Side-chain changes in a nanobody against a bacterial DUF1883 domain-containing protein

Target sequence: MQHIHAREWLDAGNRVRVDCDHQCNVLVMDDHNYSLYRRGQSFRHFGGFFKRLPAVVSVPNGGNWNTVIDLGGGRANIRYAINYLN

Starting nanobody: EVQLVESGGGLVQPGGSLRLSCAASGRISDFNRLAWYRQAPGKGRELVAGIMSGGGTYYADSVKGRFTISRDNAKNTLYLQMNSLRPEDTAVYYCVAVRNSEPDDPNAEYEHRRYWGQGTLVTVSS

The site centred on target residues Gly40 to Lys51. The nanobody's CDR3 ran along this stretch, pairing backbones with target Phe43, His45 and Phe49, while CDR1 and CDR2 met the target's Gly72 to Gly74 loop. All structures and binding outcomes here were predicted by computer, and none was measured. Numbering is sequential along each chain and follows no antibody scheme. Every change was made in the nanobody, and each mutant was compared with the current lead, initially the starting sequence.

Tyr58→Asn/Glu109→Leu underperformed in silico. In CDR2, Tyr58 had rested on target Gly73 and Gly74, while Glu109 in CDR3 lay against target Arg44 and Phe46 and formed a salt bridge with the arginine. Leucine cannot supply that charge, a possible cause, but the mutant had no reliable pose to inspect.

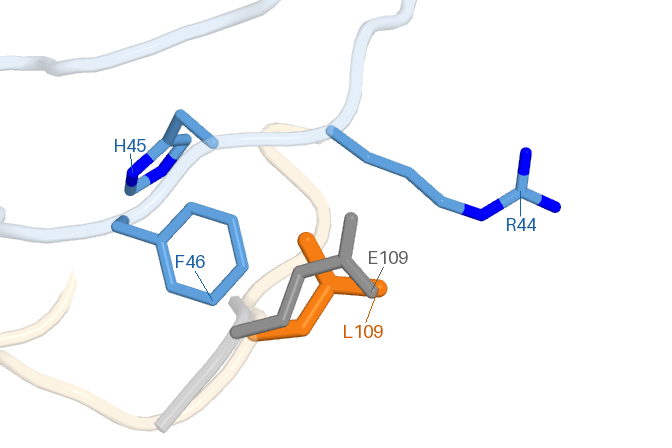
Glu109→Leu, with the old side chain gray, the new one orange, and target Arg44, His45 and Phe46 blue. Here and below, any dashes link polar atoms that lie close in one sampled model; the description keeps to bonds found in a majority of the models.

Asn100→Gly/Arg114→Asn, both in CDR3, was predicted to improve binding greatly and became the current lead. Glycine gave up a hydrogen bond to target Asn25. Asn114 kept the arginine's contacts with target Gly40 and Ser42, added packing against Gln41, and hydrogen-bonded to the backbones of Gly40 and Gln41. A short amide may fit this loop better, though the glycine's flexibility could also have helped.

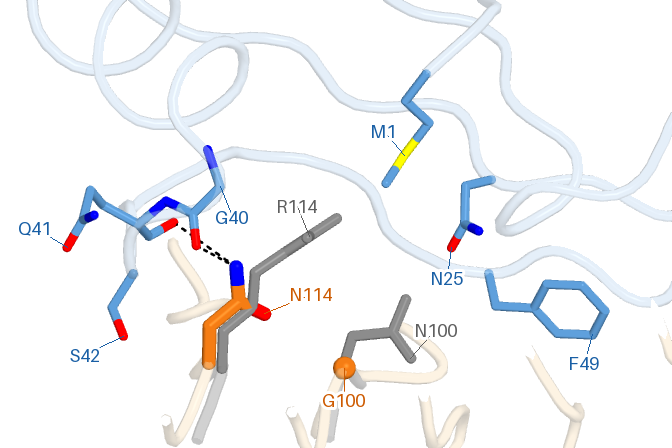
Arg114→Asn and Asn100→Gly with target Asn25, Gly40, Gln41, Ser42 and Phe49.

Pro106→Trp/Glu109→Phe was expected to reduce affinity sharply, and no convincing complex emerged. Pro106 had made a backbone hydrogen bond with target Ser58. Replacing it removed a constraint on the shape of CDR3, while phenylalanine removed the charge facing target Arg44. Either could have been responsible.

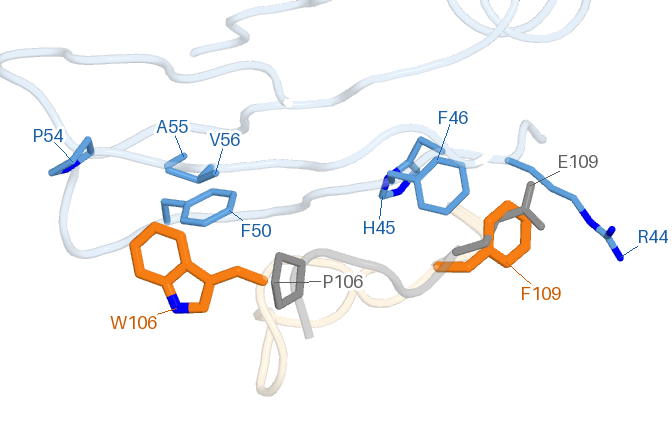
Pro106→Trp and Glu109→Phe near target Arg44, Phe46, Phe50 and Val56.

Asn107→Thr/Asn114→Asp underperformed badly in silico. Position 107 lost its hydrogen bond to target Ser58, and Asp114 only grazed target Gly40 to Ser42. Nanobody Pro103 also came off target Phe49, and framework Trp116 lost its bond to target Gly40. Unlike asparagine, aspartate has no side-chain donor for backbone carbonyls, which may have loosened this end of the interface.

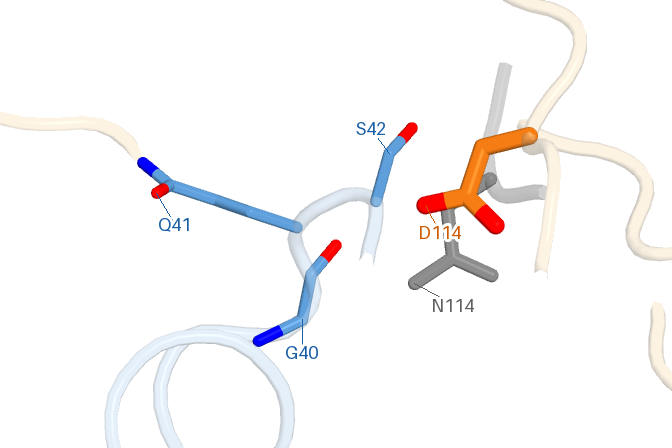
Asn114→Asp beside target Gly40, Gln41 and Ser42.

Tyr58→Asn/Asn114→Phe was expected to enhance affinity, and both changes were carried forward. Position 58 lost a hydrogen bond it had been making to target Gly72 and shifted its packing to Gly73 and Gly74. Phe114 gave up the amide's hydrogen bonds but stayed against target Gly40 and Gln41 and now reached Phe43. That aromatic contact plausibly outweighed the losses, although its effect was not isolated.

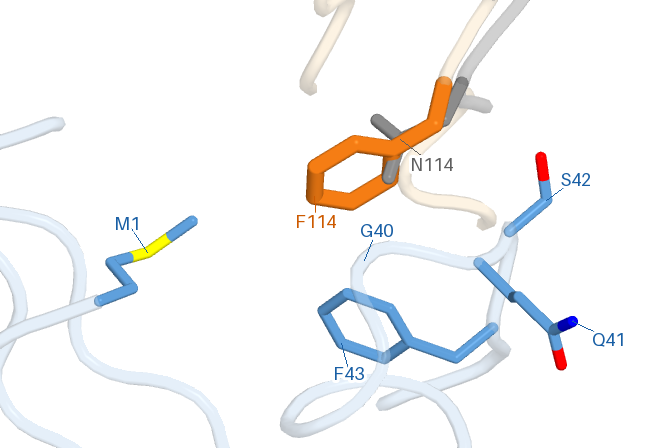
Asn114→Phe with target Gly40, Gln41, Ser42 and Phe43.

Ser101→Met/Phe114→Tyr was predicted to impair binding severely. Met101 retained the backbone bond to target Phe49, and Tyr114 still met target Phe43 but left Gln41. Nanobody His112 gained contact with target His45, whereas nanobody Met52 and Glu102 lost their packing with target Gly72 and Phe49, respectively. The bulkier methionine or the added hydroxyl may have shifted the fit.

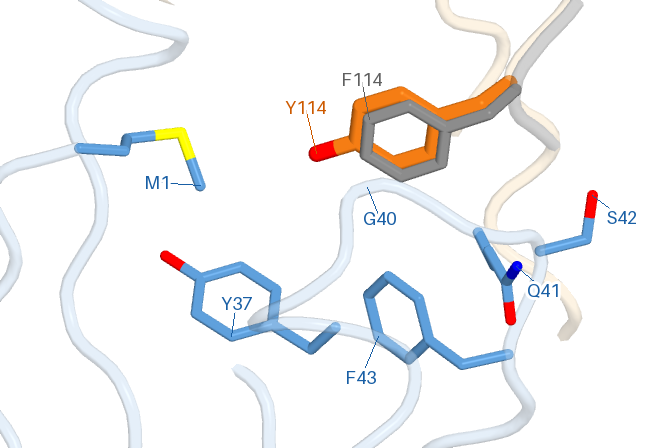
Phe114→Tyr near target Tyr37, Gly40, Gln41 and Phe43.

With Glu109→Ala/Tyr110→Arg, expected affinity fell steeply, and the nanobody could not be placed with confidence. Tyr110 had paired its backbone with target His45. Removing the acid and adding a positive charge next door probably made this segment a poor partner for target Arg44.

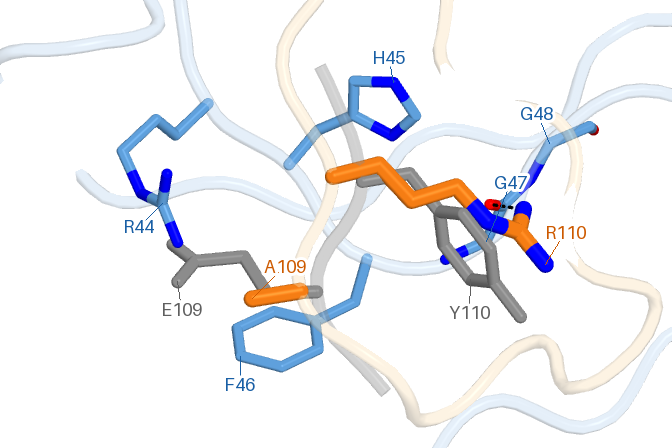
Tyr110→Arg and Glu109→Ala along target Arg44 to Gly48.

Met52→Thr/Phe114→Arg fell far short of the current lead in silico. Met52 in CDR2 had leaned on target Gly72, which the shorter threonine hardly reached. Arg114 held on to target Gly40 to Ser42 but lost Phe43. Packing thus thinned at separate places, and a new contact between nanobody Tyr110 and target His45 apparently did not compensate.

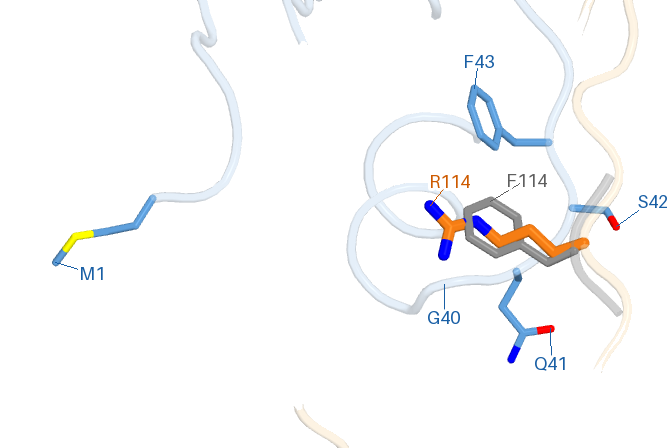
Phe114→Arg beside target Met1 and Gly40 to Phe43.

Tyr110→Phe/Glu111→Tyr was predicted to weaken binding greatly and gave no dependable pose. Tyr110 had bonded to target His45 through its backbone, which phenylalanine could also do, and Glu111 had only brushed target Ser42 to His45 in the current lead. These contacts did not explain so large a loss.

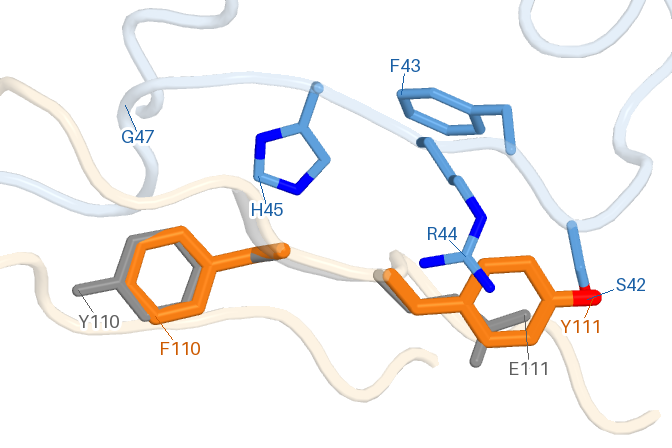
Tyr110→Phe and Glu111→Tyr with target Ser42 to His45.

Asn58→Thr/His112→Phe outperformed the current lead in silico and replaced it. Thr58 touched target Gly74 but no longer Gly73. Phe112 in CDR3 preserved the histidine's backbone bond and packing with target Phe43 and extended to Leu27, so a nonpolar ring may suit this hydrophobic patch better. Nanobody Arg33 also gained a salt bridge to target Asp70, and either change could have contributed to the result.

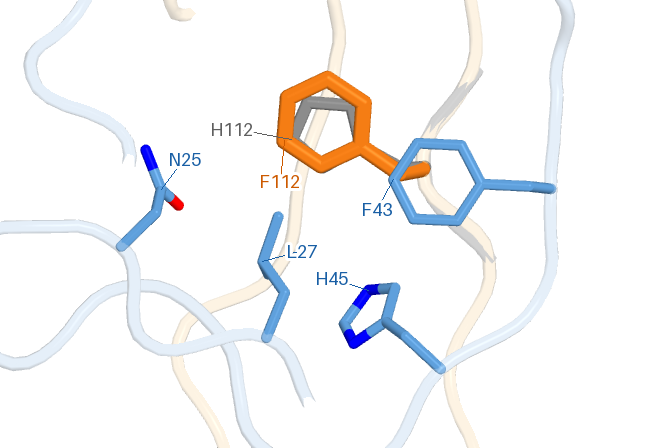
His112→Phe among target Asn25, Leu27, Phe43 and His45.

Arg33→Leu/Glu102→Asp was expected to reduce affinity substantially. In CDR1, leucine lost the salt bridge to target Asp70 and sat against Gly73 instead of Gly72. In CDR3, Glu102 had lain against target Phe49 and paired with Lys51, but aspartate merely skimmed Phe49. Its charge was unchanged, so the shorter reach likely cost it the lysine.

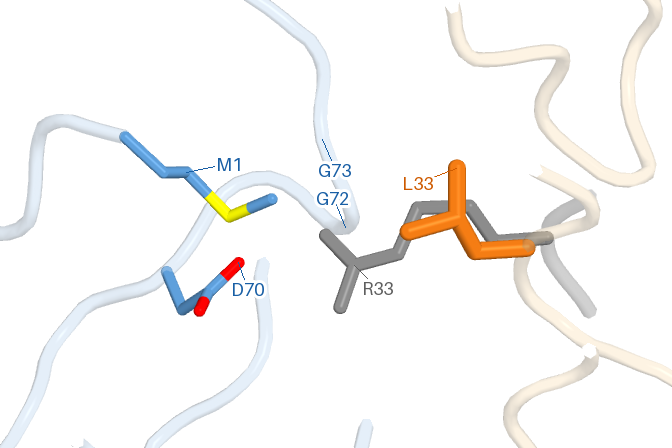
Arg33→Leu near target Asp70, Gly72 and Gly73.

Ser101→Gly/Asn107→Val was predicted to impair binding. Glycine maintained the backbone bond with target Phe49, while valine, having no polar side-chain group, lost the hydrogen bond to target Ser58. That was the visible cost, though a more flexible loop may have added to it.

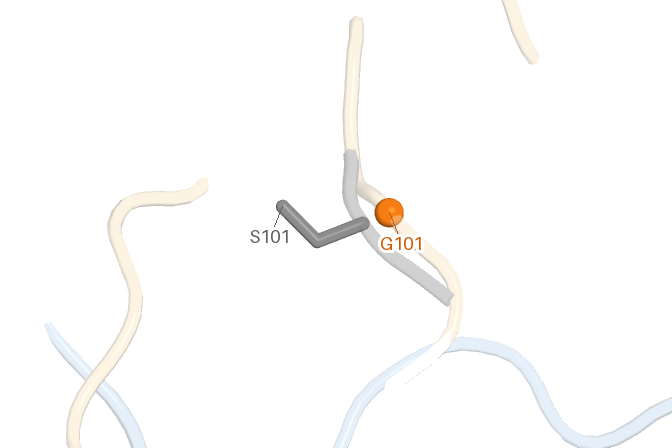
Ser101→Gly, with no target residue close enough to be drawn.

Ser101→Tyr/Glu109→Tyr underperformed by a wide margin in silico, with no trustworthy bound arrangement. A large ring replaced the small serine where the backbone had met target Phe49, and another replaced the acid paired with target Arg44. Crowding and loss of the charge pair were both plausible causes.

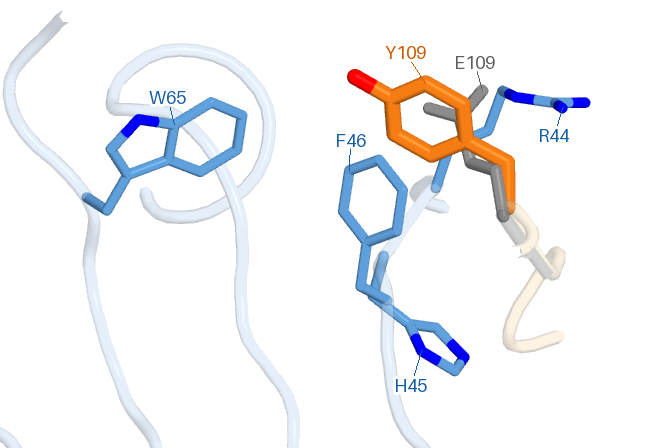
Glu109→Tyr with target Arg44, His45, Phe46 and Trp65.

For Pro103→Phe/Phe114→His, predicted binding was much poorer and the pose was uncertain. Pro103 had nestled against target Gly47 to Phe50, where the glycines allow a close approach that a phenyl ring might obstruct. Histidine at 114 also offered target Phe43 a smaller, more polar partner.

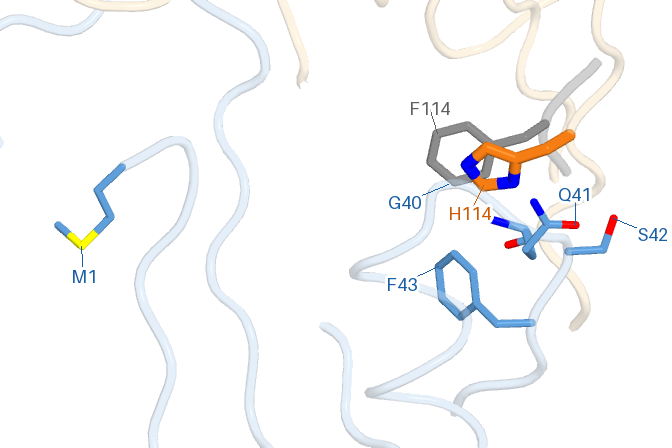
Phe114→His next to target Gly40 to Phe43.

Arg33→Lys/Glu111→Tyr was expected to reduce affinity. Tyr111 settled against target Ser42, Phe43 and Arg44, which the glutamate had scarcely touched. Lys33 stayed on target Gly72 but lost the salt bridge to Asp70, suggesting that arginine's reach and geometry mattered as well as its charge.

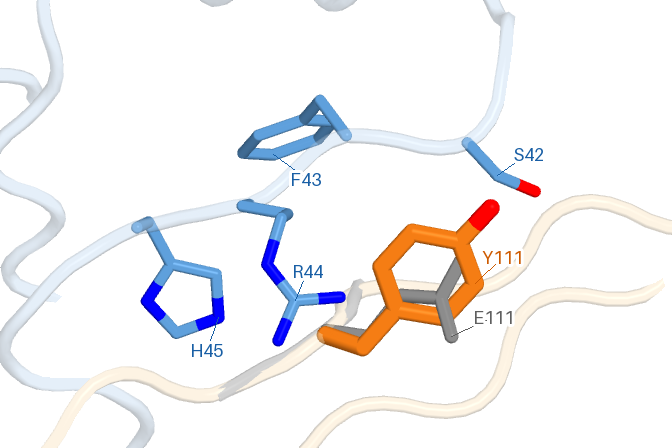
Glu111→Tyr alongside target Ser42, Phe43, Arg44 and His45.

Asn107→Leu/Tyr110→Ala markedly underperformed in silico. Ala110 kept the backbone bond to target His45, and nanobody Thr58 picked up target Gly73. However, both position 107 and its neighbour Pro106 lost their hydrogen bonds to target Ser58, which may have unmoored that turn of CDR3.

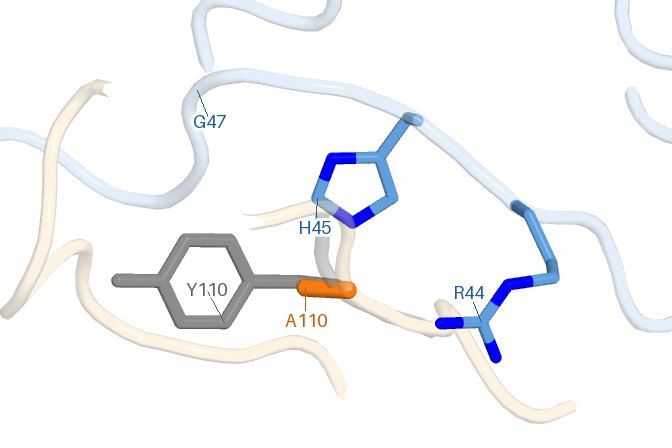
Tyr110→Ala near target Arg44, His45 and Gly47.

Ser101→Ile/Glu109→Asp was predicted to impair binding strongly. Yet Ile101 still bonded to the backbone of target Phe49, and Asp109 retained both the salt bridge to target Arg44 and the contact with Phe46. Packing against Arg44 gave way to a backbone hydrogen bond, a difference that did not readily explain the size of the drop.

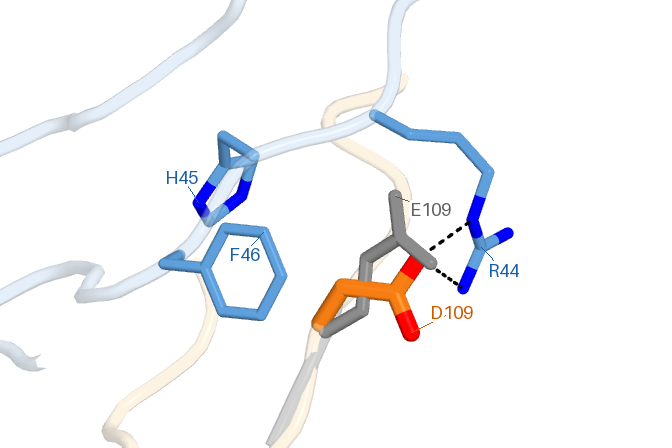
Glu109→Asp with target Arg44, His45 and Phe46.

Asn107→Val/Tyr110→Arg brought a large reduction in expected affinity. Valine again forfeited the bond to target Ser58, while Arg110 kept the backbone pairing with target His45 and nanobody Met52 gained contact with target Leu71. The missing bond, the loss of the aromatic ring, or both may have been to blame.

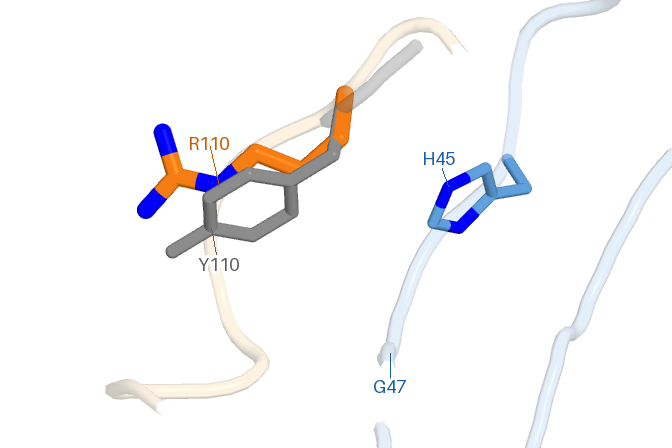
Tyr110→Arg beside target His45 and Gly47.

Ser101→Thr/Phe114→Met underperformed the current lead in silico. Threonine preserved the backbone bond to target Phe49, and nanobody Thr58 added contact with target Gly73. Met114 covered target Gly40 and Gln41 but missed Phe43, hinting that a flexible hydrophobic chain was an incomplete substitute for the ring.

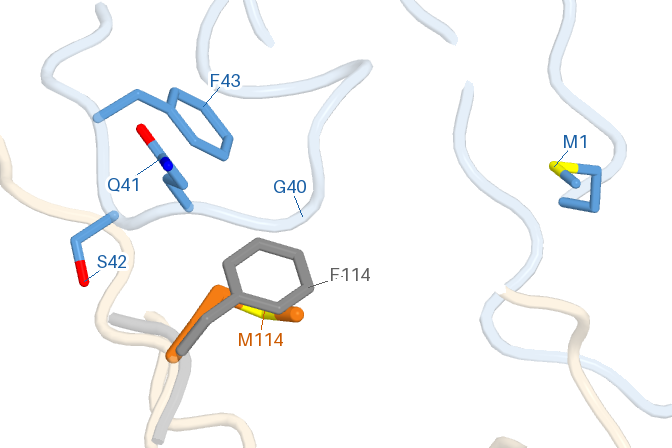
Phe114→Met near target Gly40, Gln41, Ser42 and Phe43.

The best design overall carried Tyr58→Thr/Asn100→Gly/His112→Phe/Arg114→Phe. It was predicted to bind far better than the start, and its interface was modelled with moderate confidence.

Final nanobody: EVQLVESGGGLVQPGGSLRLSCAASGRISDFNRLAWYRQAPGKGRELVAGIMSGGGTTYADSVKGRFTISRDNAKNTLYLQMNSLRPEDTAVYYCVAVRGSEPDDPNAEYEFRFYWGQGTLVTVSS

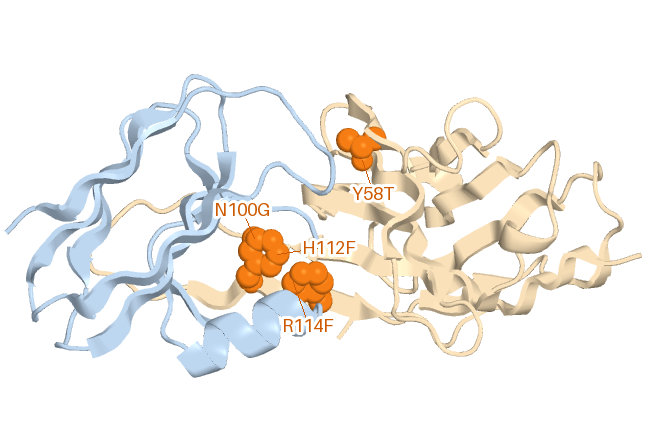
The whole final complex, with the target pale blue, the nanobody pale orange, and side chains that differ from the start as orange spheres.

Because changes came in pairs, preferences at single positions remain inferences. The predictions favored a CDR3 that paired its backbone with the target through positions 101, 110 and 112, with phenylalanines at 112 and 114 against target Phe43 and the former also reaching Leu27. They favored keeping the charge pairs from nanobody Arg33, Glu102 and Glu109 to target Asp70, Lys51 and Arg44, respectively, along with the amide of Asn107 for target Ser58. The preferred CDR3 also had small residues at 100 and 101 (glycine and serine), prolines at 103 and 106, and tyrosine at 110, while Met52 and Thr58 in CDR2 lay against the target's glycine-rich loop.

The predictions disfavored mutants that removed or shortened those charged side chains, put aliphatic residues or threonine at 107, swapped the prolines for aromatics, or replaced Ser101 or Tyr110. They also went against charge at 114, and even mutants with tyrosine, histidine or methionine there trailed the design with a plain phenyl ring.